Our target is ADP-ribose pyrophosphatase: MTFEEKTLKSERIYEGKIINLRRDTVTVVNGESQREIVEHRGGAVIAAVKDDGKMLMVKQFRKPVERIMLEVPAGKLDPGEEAADAALRELKEETGYSAVDIRLLTKMYPSVGYSEELLYLYLCTGLTKGETAFDDNEAIDIEEYDIDDLYEMVMNGQIEDGKSQVAILMVKGLLAEGKFQEYLNRSGLSDKTES

Our starting nanobody, numbered sequentially along its chain, is: QVQLQESGGGLVQPGGSLRLSCAASGFTLSDYNNYWVRQAPEKGLEWVSTILAGSGSTYYKDSVKGRFTVSRDNAKNTLYLQMNSLKPEDAAQYYCAAMSDDVLVDEFYRGQGTQVTVSS

Computed backbone of the complex, before any changes:
């Protein structure tokens, strides 16, 4: 049995640089309750797959969990920015790669119990790296993995970042169904095509 | 019944300009990512430029940045490529293409192409 919780009033608790926090008084089955809600602009997440089938990964220190995490490239949407544009921008900023083809894989809410955050997951192929003098040296932290190795790391608990797990599993699923190779062959749009 | 029809190719001297057109029928161009690609003799297809579905943001291969401009006229359902400062290496058969921006939608269209010849 599902009960819609209607908002009776909203109270602004915190306004930050990255998140805002509000508290809504809502209707519940037996009266009223409060919900703490994190407001967030959302982000773009990039499954970047090279022509050789390897997927780009980055390492980032994540202050909330106090660890370096192995993740797919990702970043927040800028105000007014469309998600596909954010994906291409963040891919370039974090890895130095541009992509010829960008397609939506899925949308996901990482934490619907308290956060509005929405992530747009994109498949990016036809990857090209700019000239060395043009590329930012900060991209040297990128790593490349076979999809099968990443899949095993997800299944063995070695990749704990949720958006990265979803990206890896979706790409593995496309490969297993034969659809991924079909997309590569049919695109003909990649900057470099091997016969 | 979906069609893409390119036009505007021809012979031009180095440094010259051409404007390619791609008229679409049977679907709305702005609902898809739109591309210009080209193929020189004995080479594979080469990506030239993209204009994204919805937003209309444009992206270019590095070798054509500043010389080529892609645009879309939604009222005419037509894609354009303005090519300035043409070089011999730009000579190719040029195709427009449209591809779904969603991996779950299996739609890809490409036209017959128009020939661009630069000098001699």
């Amino acid at each position: 049995m599902t009960f819609e919780e209607k908002t009776l009033k909203s109270e602004r608790i915190y306004e930050g640089k990255i998140i805002n926090l509000r508290r809504d008084t809502v209707t519940v089955v037996n009266g009223e309750s409060q919900r703490e809600i994190v407001e967030h602009r959302g982000g773009a997440v990039i499954a970047a797959v090279k022509d050789d089938g390897k997927m780009l990964m980055v390492k980032q220190f994540r202050k909330p969990v106090e660890r370096i995490m192995l993740e797919v490239p990702a970043g927040k949407l800028d105000p007014g920015e469309e998600a596909a544009d954010a994906a291409l921008r963040e891919l370039k900023e974090e890895t130095g790669y541009s992509a010829v083809d960008i397609r939506l894989l899925t949308k996901m809410y990482p934490s619907v119990g308290y956060s509005e955050e929405l992530l747009y997951l994109y498949l990016c192929t036809g990857l090209t790296k700019g000239e060395t003098a043009f590329d930012d040296n900060e991209a040297i932290d990128i790593e490349e993995y076979d999809i099968d190795d990443l899949y095993e790391m997800v299944m063995n608990g070695q990749i704990e970042d949720g958006k990265s797990q979803v990206a890896i599993l979706m790409v593995k699923g496309l490969l297993a169904e034969g659809k991924f190779q079909e997309y590569l062959n049919r695109s003909g749009l990649s900057d470099k095509t091997e016969s | 019944q979906v069609q893409l029809q390119e036009s505007g190719g021809g012979l031009v001297q180095p440094g010259g300009s051409l404007r390619l057109s791609c008229a679409a029928s049977g679907f709305t161009l702005s609902d898809y990512n739109n591309y210009w690609v080209r193929q020189a003799p004995e080479k594979g297809l080469e990506w030239v430029s993209t204009i994204l579905a919805g937003s209309g943001s444009t992206y270019y291969k590095d070798s054509v940045k500043g010389r080529f401009t892609v645009s879309r006229d939604n009222a005419k359902n037509t894609l354009y490529l303005q090519m300035n400062s043409l070089k011999p290496e730009d000579a190719a058969q040029y195709y427009c293409a449209a591809m779904s921006d969603d991996v779950l939608v299996d739609e890809f269209y490409r036209g017959q192409g128009t020939q661009v010849t630069v000098s001699s």

Every structure and change in binding here is predicted by computation, and none has been measured.

## Design 1: D106N

We begin in the binder's CDR3, where D106 forms a salt bridge with target R186 but sits near the like charge of target E182. Our calculations indicate that D106N is about neutral toward complex formation, so the start remains our parent sequence. Asparagine hydrogen-bonds to R186, and relief from repulsion may offset the lost salt bridge.

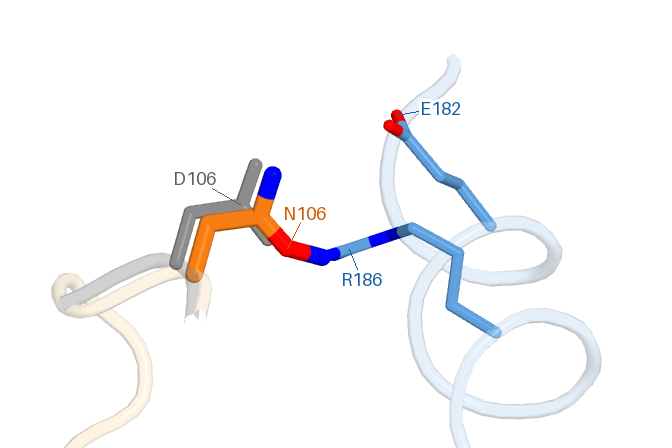
D106N beside target E182 and R186, with the old side chain gray, the new one orange and target residues blue. The close-ups each come from a single predicted structure, whose polar contacts are dashed; the text goes by what most predictions agree on, which may be fewer bonds.

## Design 2: Y59M

In CDR2, Y59 hydrogen-bonds to target D85 and rests against L88 on the same helix. The Y59M variant is predicted to bind better, and becomes the parent sequence. Methionine gives up the hydrogen bond but touches both L88 and V100 of the target. The pose shifts, and binder W47 and T50 gain hydrogen bonds to the target backbone at G188 and V100, respectively. A flexible, nonpolar side chain probably lets the surfaces settle together.

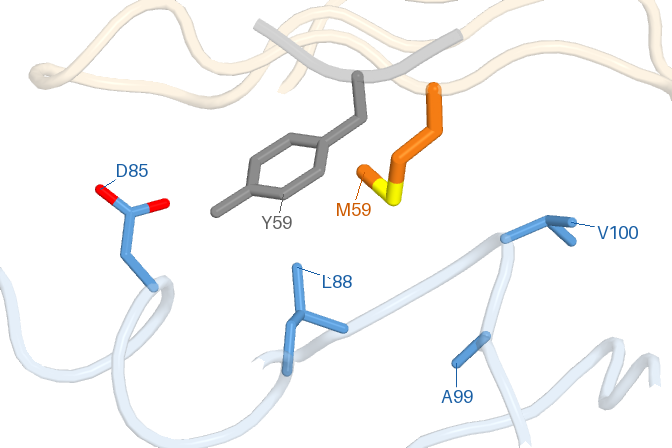
Y59M with target D85, L88, A99 and V100.

## Design 3: S55N

Also in CDR2, S55 touches target E82 and hydrogen-bonds to target D85. When you put S55N into the binder, predicted affinity falls sharply, so we keep serine. No reliable pose emerges, which leaves us without contacts to explain why.

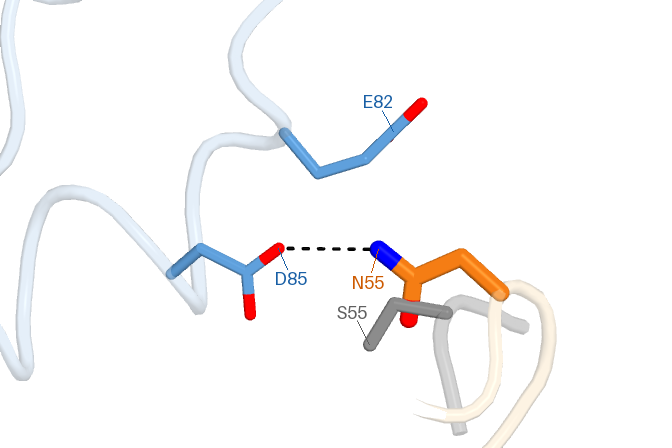
S55N with target E82 and D85.

## Design 4: T50H+V103L+D106Q

Binder T50 hydrogen-bonds to the backbone of target V100, and D106 pairs with target R186. In CDR3, V103 nestles among target R103, L104, L105 and L174, bonding backbone to backbone with that L104. Computed affinity after these swaps is reduced, and the parent sequence stands.

Histidine keeps the bond to V100, while glutamine only grazes the target. Leucine finds further nonpolar contacts but loses the backbone bond, and the shifted pose also breaks binder W47's bond to target G188. Those lost bonds may matter, though we cannot blame any single swap.

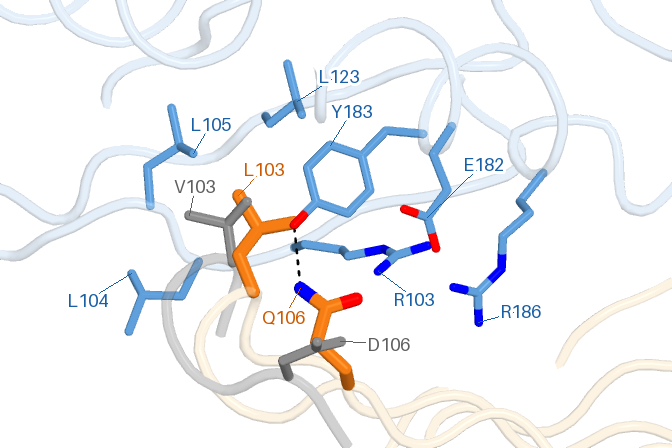
V103L+D106Q with target R103, L104, L105, L123, E182, Y183 and R186.

## Design 5: V103Y

Now we change only binder V103, which lies against the target's R103 to L105 strand and helix residue L174. With V103Y in place, the target is predicted to be engaged less well than by the parent sequence, so valine stays. Tyrosine retains the backbone bond but no longer packs against target R103 and L104, and binder W47 loses its bond to target G188. The ring may be too bulky to seat well.

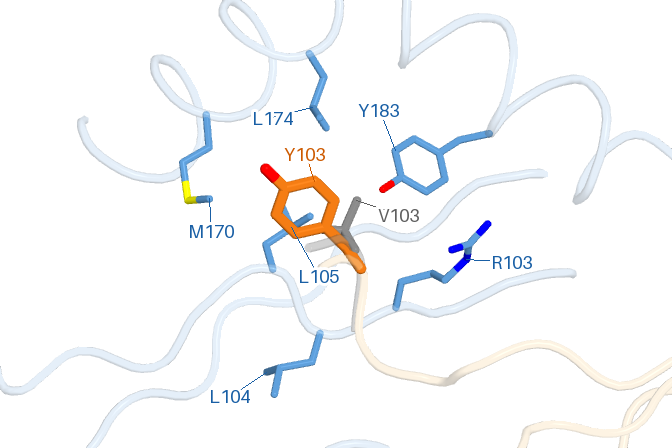
V103Y with target R103, L104, L105, M170, L174 and Y183.

## Design 6: Y35L+M59V+D106I

In CDR1, Y35 hydrogen-bonds to target D101. Binder M59 touches target L88 and V100, and D106 pairs with target R186. The computed verdict on swapping them together is a large loss, and none is kept. We get no trustworthy pose. Removing polar partners for the target's charges is a plausible cause, but we cannot separate the effects.

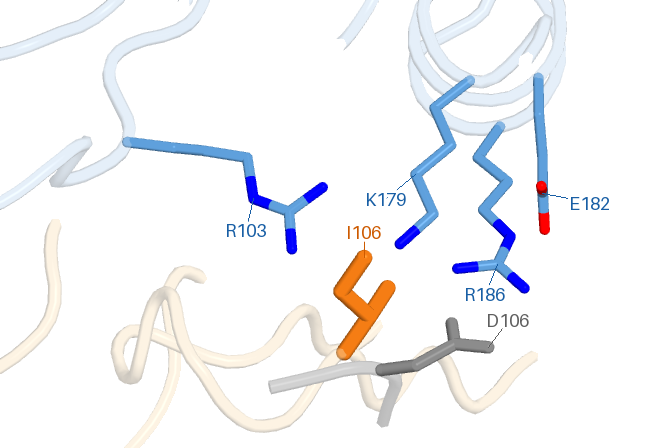
D106I, with the variant laid onto the earlier design's pose, near target R103, K179, E182 and R186.

## Design 7: M99L

In CDR3, M99 leans on target R103, Y183 and R186. Our calculations indicate that M99L makes little difference to complex formation, and the parent sequence is unchanged. Leucine keeps only the R103 contact, and binder W47 loses its backbone bond. Binder Y35 now reaches target L189, which may compensate.

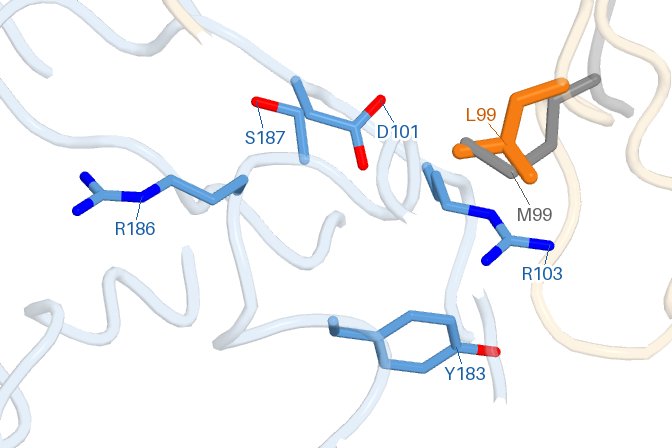
M99L with target D101, R103, Y183, R186 and S187.

## Design 8: S55K

We return to binder S55, which contacts the target's acidic E82 and D85. The S55K variant is predicted to bind worse, and we set it aside. Lysine touches E82 but forms no salt bridge, and the hydrogen bond to D85 disappears. A nearby positive charge apparently cannot replace a well-placed bond.

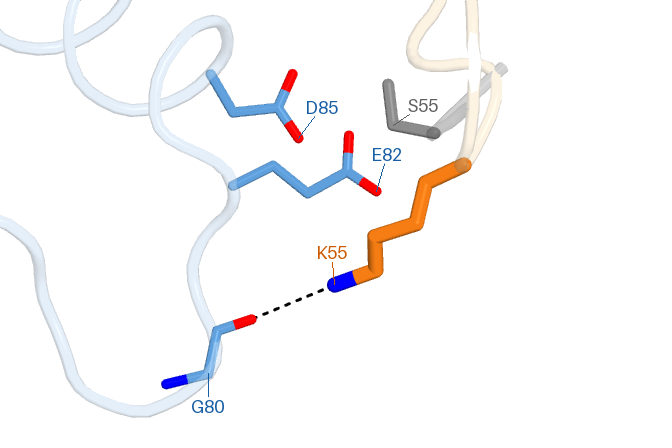
S55K with target G80, E82 and D85.

## Design 9: S57Y+D102Y+V103W

Binder S57 hydrogen-bonds to target D85, the backbone of D102 bonds to target R103, and V103 sits against the strand carrying that arginine. When you put aromatic residues at all these positions, predicted affinity falls, so the parent sequence stays.

Both tyrosines trade hydrogen bonds for packing. Tryptophan holds on to the strand and reaches target M170, but binder W47 loses its backbone bond. The added bulk seems not to repay the lost bonds, though no swap is isolated here.

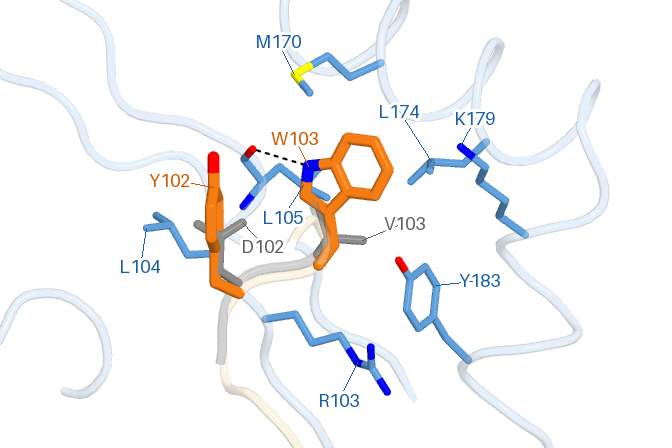
V103W+D102Y with target R103, L104, L105, M170, L174, K179 and Y183.

## Design 10: D102T

Next we change only binder D102, whose contact is that backbone bond to target R103. Computed affinity after D102T is improved, and this becomes the parent sequence. Threonine hydrogen-bonds to the backbone of target L104 and also packs against that residue. Its hydroxyl and methyl groups likely suit a strand offering both kinds of contact, where tyrosine supplied only packing.

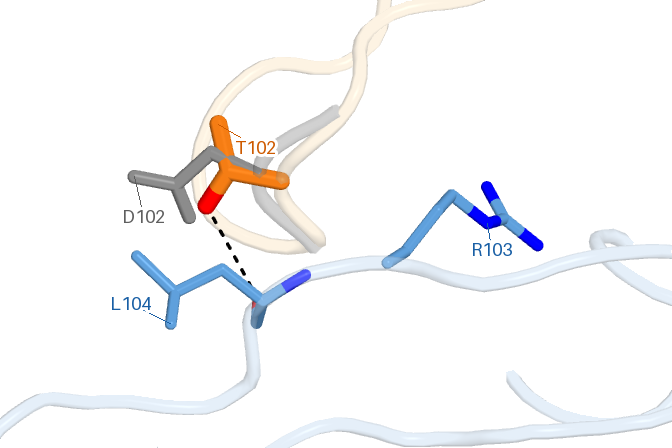
D102T with target R103 and L104.

## Design 11: D101P

Next door, the binder's D101 bonds backbone to backbone with target L104. With D101P in place, the target is predicted to be engaged about as well as before, and we keep aspartate. The bond survives, since proline still offers a backbone carbonyl, which suggests that the side chain matters little here.

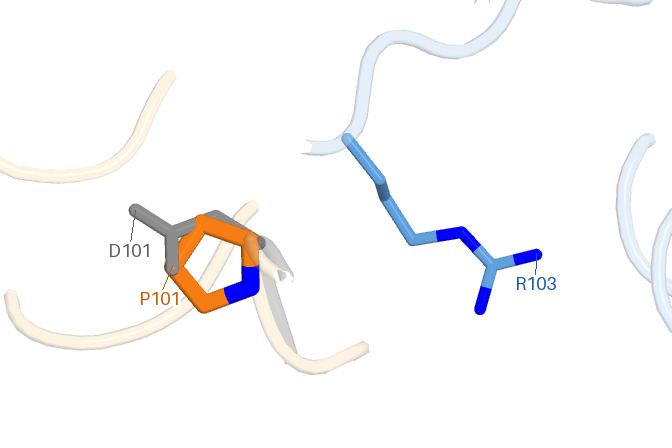
D101P beside target R103.

## Design 12: N33D+D106Y+F108L

In CDR1, N33 hydrogen-bonds to the backbone of target I102, while binder D106 and F108 both contact target R186. The computed verdict on this combination is a large loss, and we leave it behind. The binder adopts a different pose, with its D33 meeting target S33 and R35, and the other new side chains making little contact. Losing several anchors at once may have dislodged it.

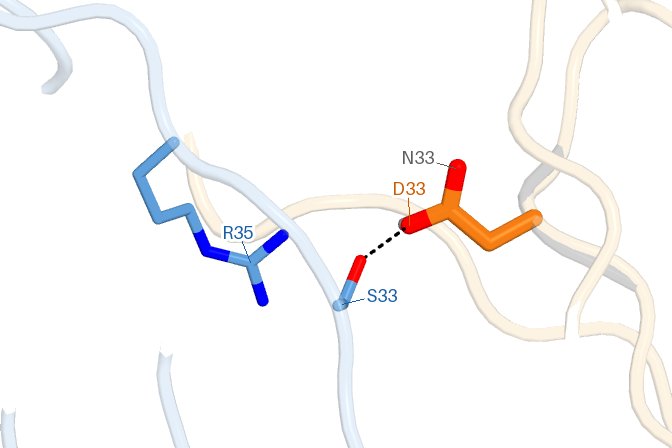
N33D with target S33 and R35, the old binder laid onto the new pose.

## Design 13: L104W

The binder's own L104, in CDR3, only brushes target L105. Our calculations indicate that L104W is roughly neutral toward complex formation, so leucine stays. Tryptophan makes the same glancing contact, so its extra surface probably goes unused.

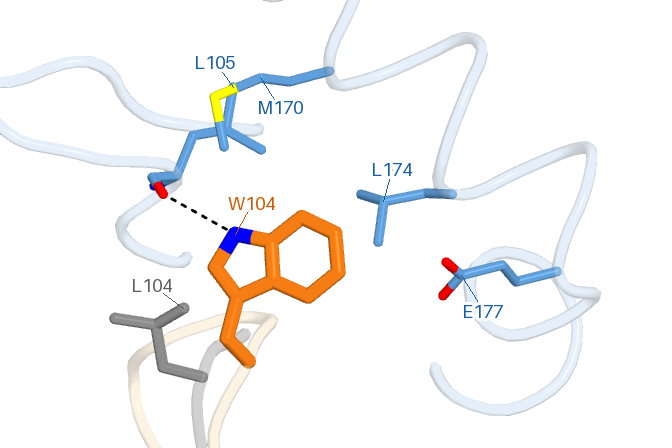
L104W with target L105, M170, L174 and E177.

## Design 14: S55H+M99R+V103A

In the parent sequence, S55 contacts target E82 and D85, M99 lies against target R103 and R186, and V103 touches target L105, L174 and Y183 while bonding to the strand. The S55H+M99R+V103A variant is predicted to bind better, and we carry it forward.

Histidine keeps the hydrogen bond to target D85 and adds packing there. Arginine forms a salt bridge with target D101 and bonds to the backbone of target Y183, despite the positive charges nearby. Alanine preserves the strand bond and fits against target L105 and L123. Binder D106 also gains a salt bridge with target R103. Better charge pairing and an easier fit may both help, but the credit belongs to the set.

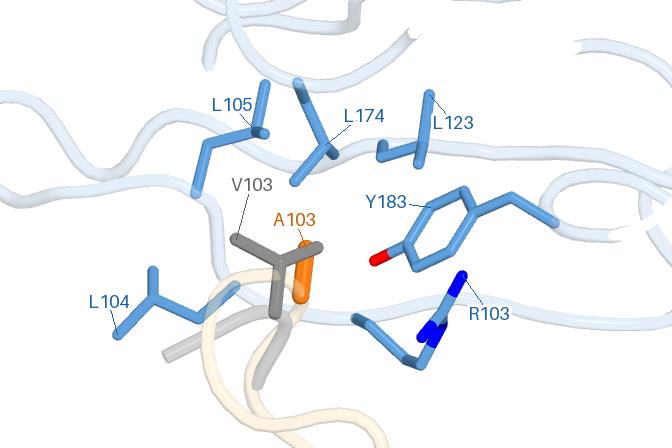
V103A with target R103, L104, L105, L123, L174 and Y183.

## Design 15: T50V

In CDR2, T50 hydrogen-bonds to the backbone of target V100. When you put T50V into the binder, predicted affinity falls steeply, so threonine stays. Valine hardly reaches V100, and binder D106 loses its salt bridge with target R103. Because valine has nearly threonine's shape, the missing hydroxyl is the likely cause.

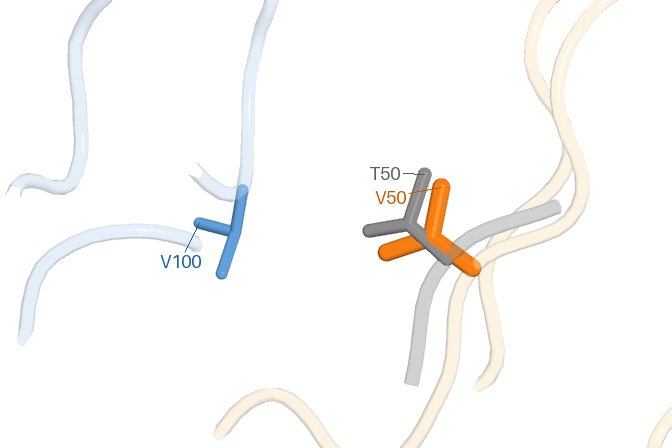
T50V beside target V100.

## What this target wants

The best of the series is design 14, which carries S55H+Y59M+M99R+D102T+V103A and is predicted to bind far better than the start, with a confidently modelled interface.

Its sequence is: QVQLQESGGGLVQPGGSLRLSCAASGFTLSDYNNYWVRQAPEKGLEWVSTILAGHGSTMYKDSVKGRFTVSRDNAKNTLYLQMNSLKPEDAAQYYCAARSDTALVDEFYRGQGTQVTVSS

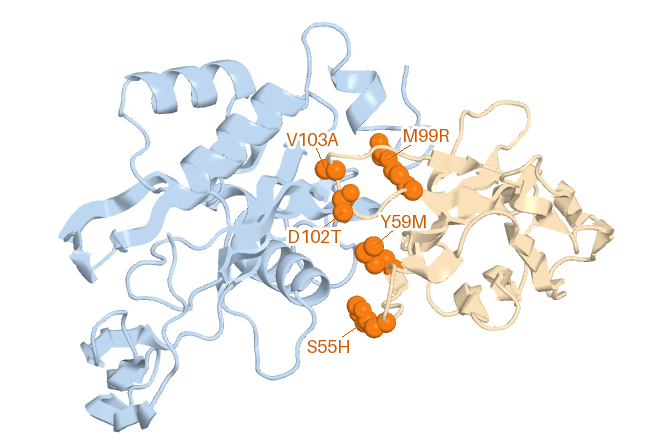
The final complex, with the target pale blue, the binder pale orange and side chains that differ from the start as orange spheres.

The predictions favor a binder that hydrogen-bonds along the target's strand from V100 to L104, using side chains at binder N33 and T50 and the backbone at binder positions 101 and 103. They prefer threonine to aspartate at 102, and a small residue at 103. Facing the target's D85 and L88 helix, they favor methionine at binder 59, with serine at 57 and serine or histidine at 55 bonding to D85.

Around the target's charged D101, R103 and R186, the best design places Y35, R99, D106 and F108, although the charge at 106 appears dispensable in the starting design. Binder positions 101 and 104 tolerate the swaps tried without gaining from them.

The predictions argue against removing the hydroxyl at binder 50, putting asparagine or lysine at 55, adding bulk at 103, or giving up several polar anchors at once.